The binder covered a largely helical surface of an iron dependent repressor from Halanaeroarchaeum, where a cluster of phenylalanines and leucines lay beside a histidine, serines and glutamates.

Target sequence, possibly a single domain: MTSREQRSTRTLPNRNAGNYLRTILTESESRSTEIRPGRLSDVLGVTPPSVSQMLEKLEDTGYANHKPYGGITLTDKGEQIARHLQWRTCVFEAFFSSHFDVELTDTQSYRASFELPDSLLVSMSECLDMPCRHECDDRVWPGDCPDCDGVTA

Starting minibinder, 90 residues: SEHIREQMRSMLEVVRRYNSSGDEEEKRRLFEEIRRLLDELARDLEELEPESERERAMRRVFKSLREQFESLSPEETAAALRAILELFLQ

Co-folded model of the target and the binder:
């Protein structure tokens, strides 16, 4: 069933879970391989037990799969959410770096953008020469803008 | 301008009180104050002659939030304002 999106961020996982999904996506695409839990621990700066606990939750909620002794992959649902969260992060970061004398880390941009409605981020993106997500039938989801340049960077 | 920064500081204080309140009547009063402050800030930004891209960006953001006020819940509005104001006031 189509997830009629949601102009609200409230259908998203919590902020910490979303950051894992976003990280799995970007690391997978940059490395062109499945990501292992140890890489997540390194990139996110968290302990291996924390990674194991979150992966279990992501599997339980249908966002990711983790093979014993293997890699981590996103489900279609997980990938769509991760791409959306990455787009939000990139729009926010580009908007503030372009207009303000404040450099934001990726983590700061993600955390701040998480609190914003999609419509505000769309408005911010209109001040930039960034690809926007597709807006077919007023939908933001699913996956209509997986090729946003900010996602591949 | 220092006037705009003072308005943003005032709004952030009210937003933080809103977020920390457990009393529904207090939250309702605080949210009405947030509405008034947002209206004032957006109007003052529209009347400014922008001197920088920063001022133009602030005008765009607060105009957009003002326009979306009726479609966002009070909780969504307060969360967005807190995030934005904390960054603008860094």
């Amino acid at each position: 069933m189509t997830s009629r999106e949601q102009r609200s961020t409230r259908t998203l996982p919590n902020r910490n879970a979303g950051n894992y999904l976003r990280t799995i996506l970007t690391e997978s695409e940059s490395r062109s391989t499945e990501i292992r839990p140890g890489r997540l621990s390194d990139v996110l700066g968290v302990t291996p037990p924390s990674v194991s606990q979150m992966l279990e939750k992501l599997e339980d909620t249908g966002y990711a799969n983790h093979k014993p002794y293997g890699g981590i992959t996103l489900t279609d649902k997980g990938e769509q959410i991760a791409r959306h969260l990455q787009w939000r992060t990139c729009v926010f970061e580009a908007f503030f770096s372009s207009h303000f004398d404040v450099e934001l880390t990726d983590t700061q941009s993600y955390r701040a953008s998480f609190e914003l409605p999609d419509s505000l981020l769309v408005s911010m993106s209109e001040c930039l020469d960034m690809p926007c997500r597709h807006e077919c039938d007023d939908r933001v989801w699913p996956g209509d803008c997986p090729d946003c340049d900010g996602v591949t960077a | 301008s220092e006037h705009i920064r003072e308005q943003m500081r005032s709004m952030l204080e009210v937003v933080r009180r809103y977020n920390s309140s457990g009393d529904e009547e207090e939250k309702r009063r605080l949210f009405e104050e947030i509405r008034r402050l947002l209206d004032e800030l957006a109007r003052d930004l529209e009347e400014l002659e922008p001197e920088s891209e920063r001022e133009r960006a602030m005008r765009r953001v607060f105009k957009s939030l003002r326009e979306q006020f009726e479609s966002l819940s009070p909780e969504e509005t307060a969360a967005a304002l807190r995030a934005i104001l904390e960054l603008f006031l860094q």

The binder's third helix ran across target F95, H99 and F100 toward S119, L120, S123 and E126, while its fourth met F92, F96, E115 and L116. Residues numbered above 90 always belong to the target, and all substitutions were in the binder. Every structure and every effect on binding described here was computed, not measured.

## Mutant 1: E53Y

E53, in helix 3, only grazed target H99. With tyrosine there, predicted binding was essentially unchanged. The ring made no closer contact than the glutamate had, and the starting design remained the current lead.

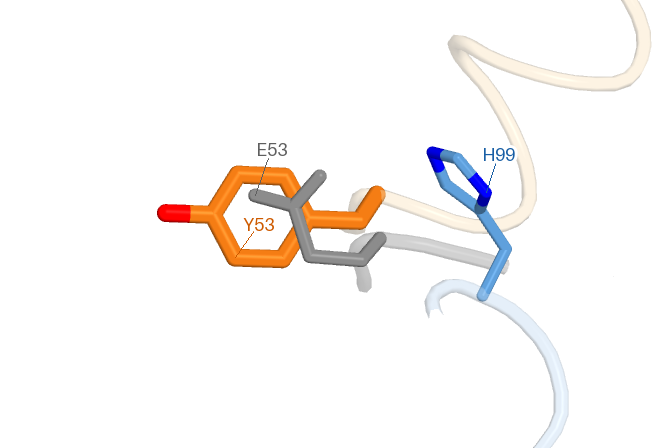
E53Y beside H99, with the old side chain gray, the new one orange and target residues blue. In every panel, a dashed line is a polar contact in that particular model; the text counts only contacts that most of the models share.

## Mutant 2: M58F, Q68I, L72M

In helix 3, M58 lay against F100 and Q68 hydrogen-bonded to S119, while L72, in the following loop, rested on P117. Predicted affinity fell sharply when all three were replaced. The complex could not be modelled reliably. Isoleucine cannot make glutamine's side-chain hydrogen bond, but any of the three could have been responsible.

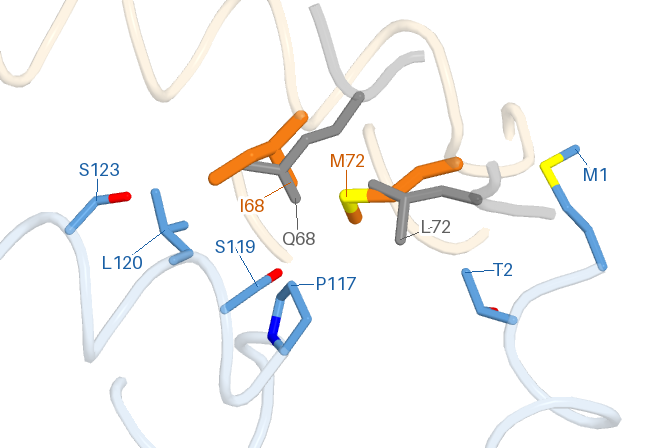
Q68I and L72M with target residues M1, T2, P117, S119, L120 and S123.

## Mutant 3: S71D

S71, at the end of helix 3, had no lasting contact with the target. Its replacement by aspartate was computed to be favorable, and this mutant became the current lead. D71 made no lasting contact either, so the interface contacts did not explain the gain.

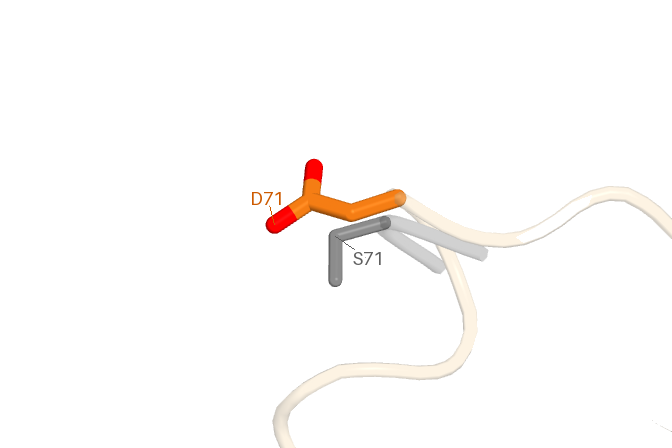
S71D, with no target residue near enough to draw.

## Mutant 4: R54L, Q68E

These substitutions replaced two helix 3 residues, R54 against F100 and Q68 against S119. The mutant was predicted to bind much more weakly, and its placement on the target was uncertain. It had lost a positive charge and gained a negative one, but the two effects could not be separated.

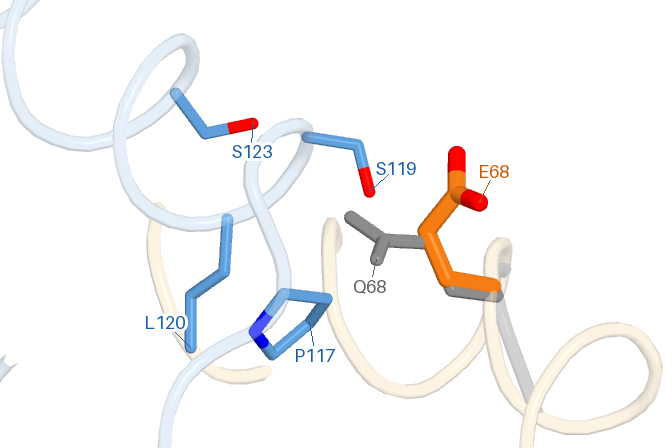
Q68E near P117, S119, L120 and S123, with the mutant overlaid on the earlier design's pose.

## Mutant 5: A57G

The methyl group of A57, in helix 3, sat against F95 and H99. Removing it reduced predicted binding. Glycine barely reached F95, and in this setting nothing appeared to make up for the lost packing.

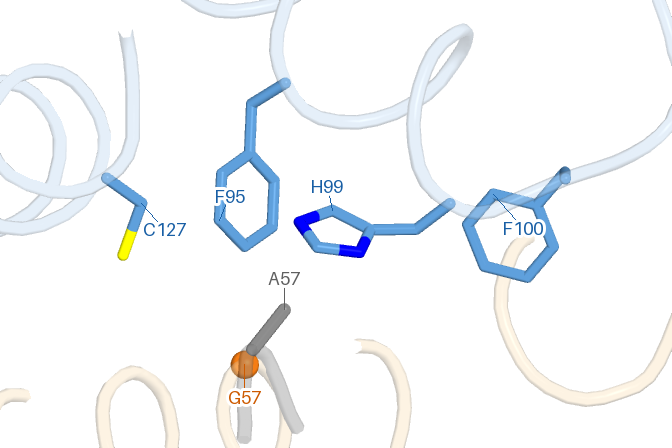
A57G facing F95, H99, F100 and C127.

## Mutant 6: M58Q, S64Q, F88I

M58 touched F100, S64 hydrogen-bonded to S123, and F88, in helix 4, leaned on F96 and F100. Predicted affinity rose substantially with the three substitutions, and all were carried forward.

Q58 and I88 both kept contact with F100, while the longer Q64 traded the hydrogen bond for packing on L120 and S123. Two unchanged arginines gained hydrogen bonds, R54 to the F100 backbone and R60 to S123. The helices may have settled into a closer fit, though no single substitution could be credited.

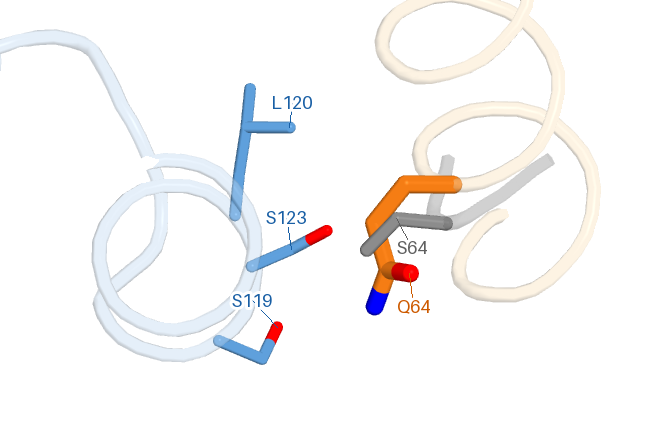
S64Q alongside S119, L120 and S123.

## Mutant 7: A57Q, R60G, I88F

In the current lead, A57 nestled against F95, H99 and F100, and I88 touched F100. R60 hydrogen-bonded to S123, formed a salt bridge with E126 and lay along C127. The triple substitution was computed to be strongly unfavorable, and no dependable model of the complex emerged. Losing the whole arginine side chain was one plausible cause, and crowding at position 57 another.

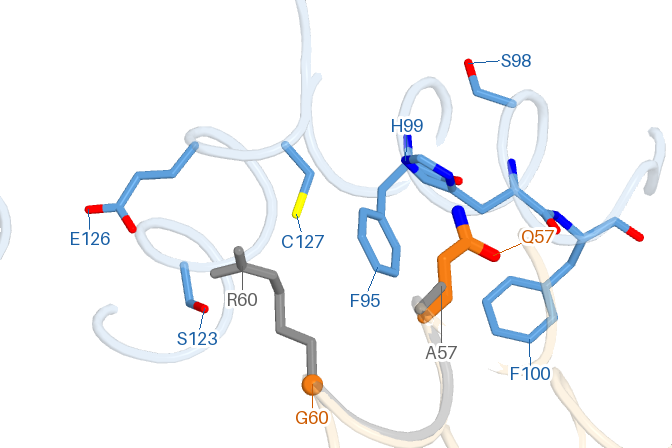
A57Q and R60G near F95, H99, F100, S123, E126 and C127, overlaid on the earlier design's pose.

## Mutant 8: R54I, V61Y, Q68Y

Along helix 3, R54 packed against F100 and bonded to its backbone, V61 touched F95, and Q68 bonded to S119. Predicted binding was greatly reduced, with no trustworthy position for the binder. Isoleucine could not reproduce the arginine's hydrogen bond, and tyrosine may have been too large for the space at 61.

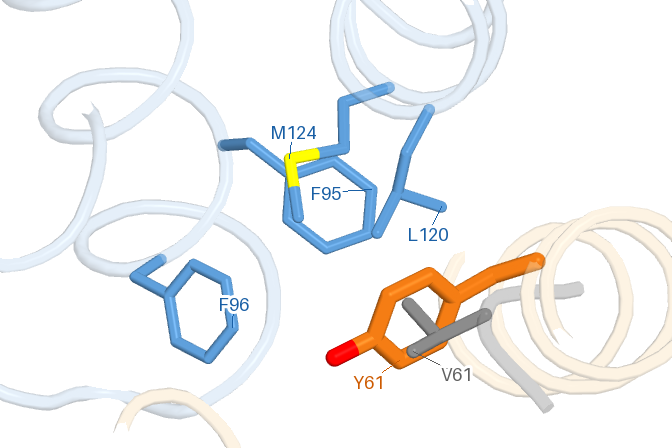
V61Y among F95, F96, L120 and M124.

## Mutant 9: R54F, L87Y

R54 held F100 through packing and a hydrogen bond, and L87, in helix 4, sat against F92 and F96. With aromatic rings at both positions, predicted affinity fell steeply. The binding arrangement was too uncertain to interpret, although the missing hydrogen bond or a bulky hydroxyl-bearing ring among the phenylalanines could have contributed.

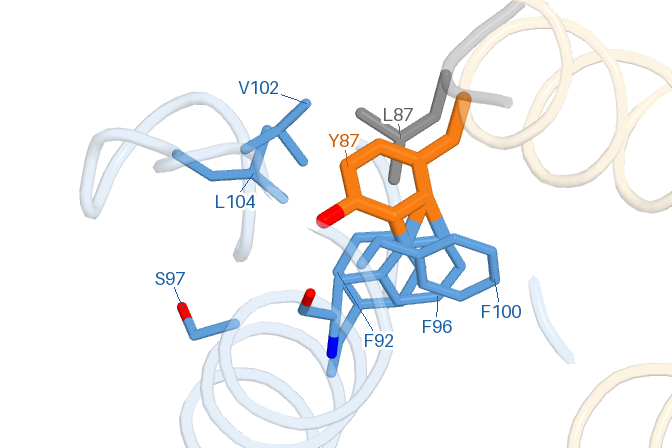
L87Y near F92, F96, F100, V102 and L104.

## Mutant 10: E53M, A57G

E53 still only brushed H99, while A57 contacted F95, H99 and F100. This mutant was predicted to bind more tightly and became the current lead.

M53 packed on H99, and G57 touched its neighbors only lightly. R54 gained a backbone-to-backbone hydrogen bond with H99 and Q64 reached S119, while R60 gained F95 but lost its salt bridge to E126. Glycine alone had been computed to be unfavorable in an earlier background. Here it may have let the helix draw closer while methionine supplied packing, but E53M was never tried alone.

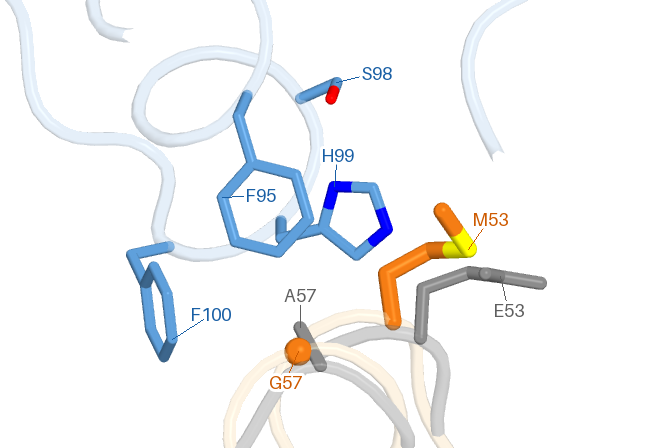
E53M and A57G beside F95, S98, H99 and F100.

## Mutant 11: M53Q, R54F, L72F

M53 lay on H99, R54 hydrogen-bonded to the backbone at H99 and F100, and L72 touched P117. Replacing the three was computed to be highly unfavorable. Each new residue still touched the target, but F54 made neither hydrogen bond. R60 also lost its bonds to S123, and I84 lost L116. Packing apparently could not stand in for the polar contacts.

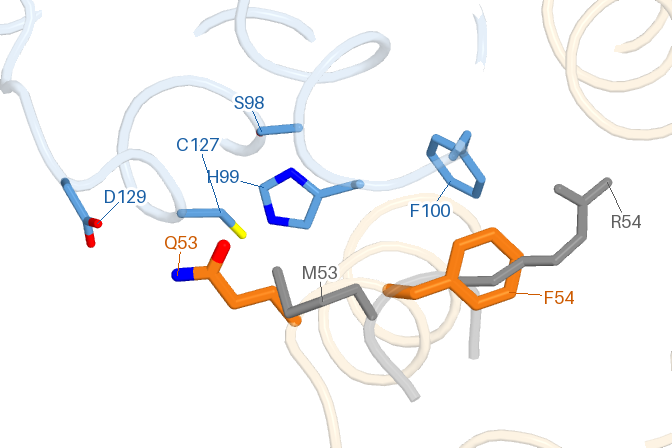
M53Q and R54F with S98, H99, F100, C127 and D129.

## Mutant 12: M53T, Q58G

M53 and Q58 covered the neighboring rings of H99 and F100. Predicted binding was reduced when both were shortened. T53 still met H99, and R60 regained its salt bridge, but G58 scarcely touched F100. Thinner packing, or a helix loosened by adjacent glycines, might account for the decline.

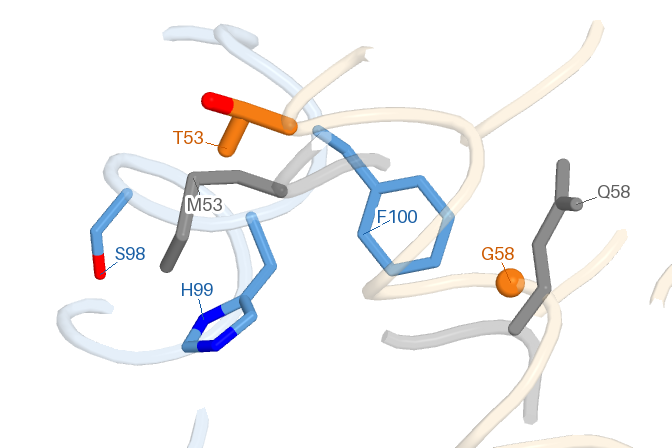
M53T and Q58G next to S98, H99 and F100.

## Mutant 13: V61I, E70D, T77V

V61 contacted F95, whereas E70 in helix 3 and T77 in helix 4 had no persistent target partners. Predicted affinity stayed about level, so the current lead was retained. I61 additionally reached F96, F100 and M124, but I84 and I88 lost F96, suggesting that packing had merely been redistributed. D70 and V77 made no steady contacts.

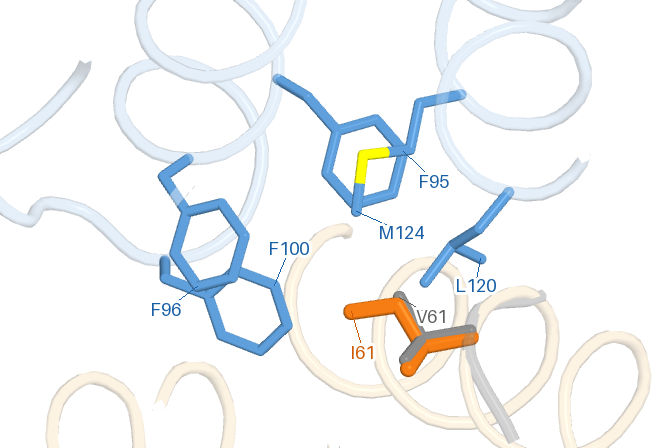
V61I surrounded by F95, F96, F100, L120 and M124.

## Mutant 14: Q68D

Q68 both packed against S119 and hydrogen-bonded to it. Aspartate left predicted binding about the same and was not kept. It preserved the bond without the packing, and the R60 salt bridge to E126 returned. A shorter polar side chain seemed sufficient here.

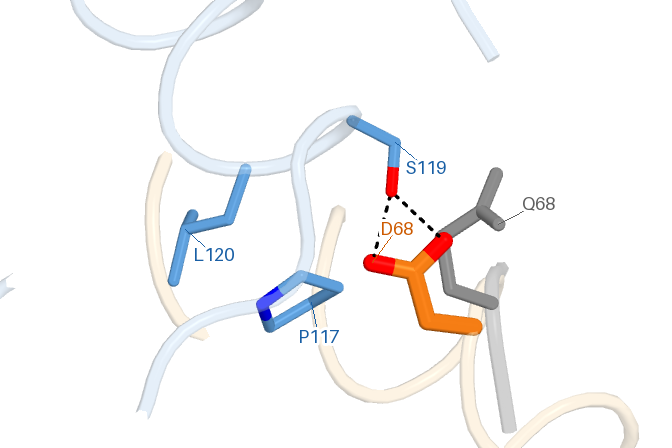
Q68D near P117, S119 and L120.

## Mutant 15: E2R

E2, in helix 1, did not steadily touch the target. Reversing its charge was computed to be roughly neutral, and the current lead stood. The arginine likewise found no target partner.

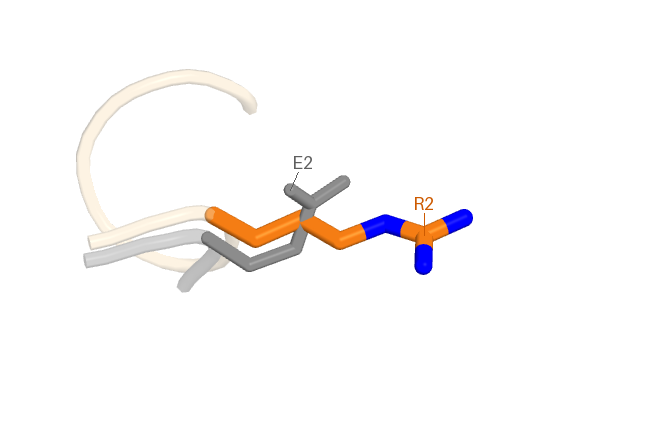
E2R, with no target residue within drawing range.

## Mutant 16: V61M

V61 presented a compact, branched side chain to F95. The methionine mutant was predicted to bind far more weakly. M61 touched F100 and M124 as well as F95, yet R54 lost its bond to H99, and R60 lost both F95 and its bond to the S123 backbone. Unlike the more compact isoleucine, methionine may have wedged the helix away from the target.

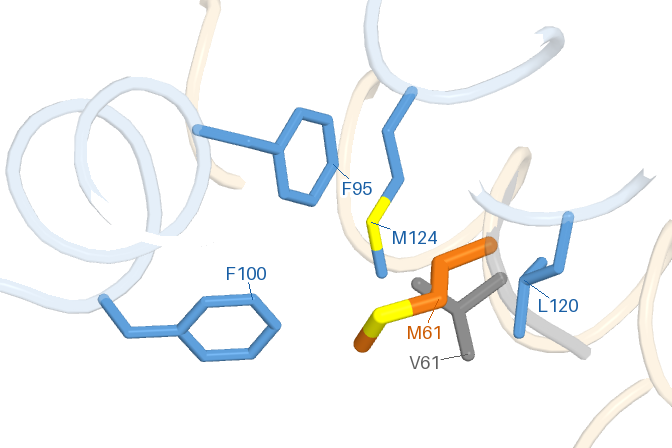
M61 from the V61M substitution among F95, F100, L120 and M124.

## Mutant 17: R56Q, G57S

In helix 3, R56 skimmed H99, and G57 lightly touched F95, H99 and F100. Predicted affinity fell with this pair. Q56 had no steady contact, while S57 packed on all three rings and hydrogen-bonded to H99. However, the same R54 and R60 contacts disappeared as with V61M, hinting that a side chain at 57 obstructed this lead's close approach.

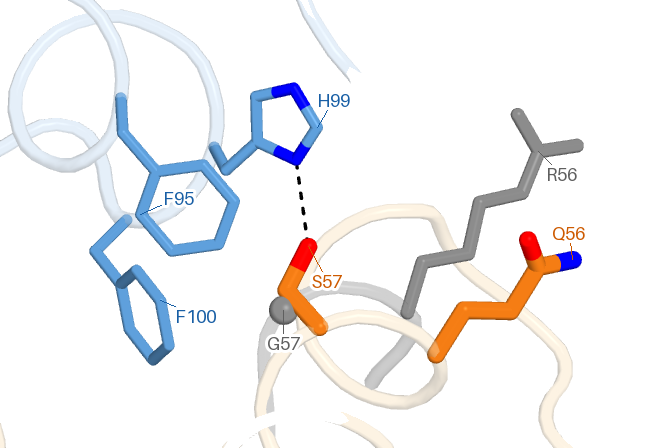
R56Q and G57S beside F95, H99 and F100.

## The final design and the target's preferences

Mutant 10 was the best design overall, carrying E53M, A57G, M58Q, S64Q, S71D and F88I. Its interface was modelled with confidence, and it was predicted to bind much more tightly than the starting design.

Final sequence: SEHIREQMRSMLEVVRRYNSSGDEEEKRRLFEEIRRLLDELARDLEELEPESMRERGQRRVFKQLREQFEDLSPEETAAALRAILELILQ

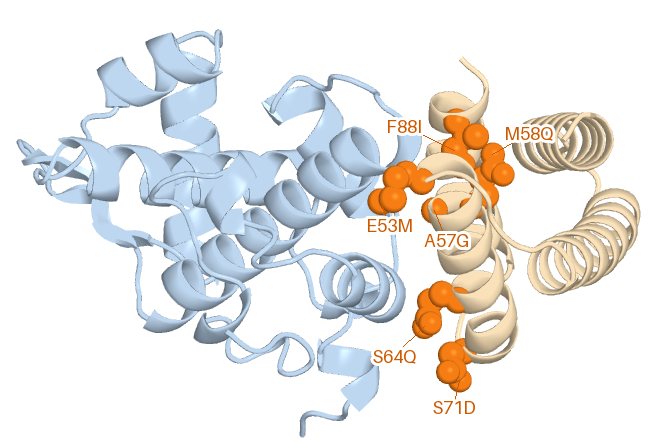
The final complex, with the target pale blue, the binder pale orange and the substituted side chains as orange spheres.

The predictions favored aliphatic side chains on the target's hydrophobic patch: V61 on F95, L65 on L120, and I84, L87 and I88 around F96. At 61, valine or isoleucine fitted, whereas methionine was strongly disfavored. Binder L72 covered P117, and A79 and A83 lay against E115.

Around that patch, they favored arginines at 54 and 60, hydrogen-bonding to the F100 backbone and to S123. Every mutant replacing either had much lower predicted affinity, though each carried other substitutions too. The E126 salt bridge appeared dispensable. Position 68 accepted glutamine or aspartate as a partner for S119.

The remaining preferences came largely as combinations: methionine at 53 with glycine at 57, and glutamines at 58 and 64 with isoleucine at 88. Aspartate at 71 was favored without a visible contact. The predictions argued against glycine at 57 without supporting changes, against stripping side chains from the H99 and F100 rings, and against adding bulk at the expense of the surrounding hydrogen bonds.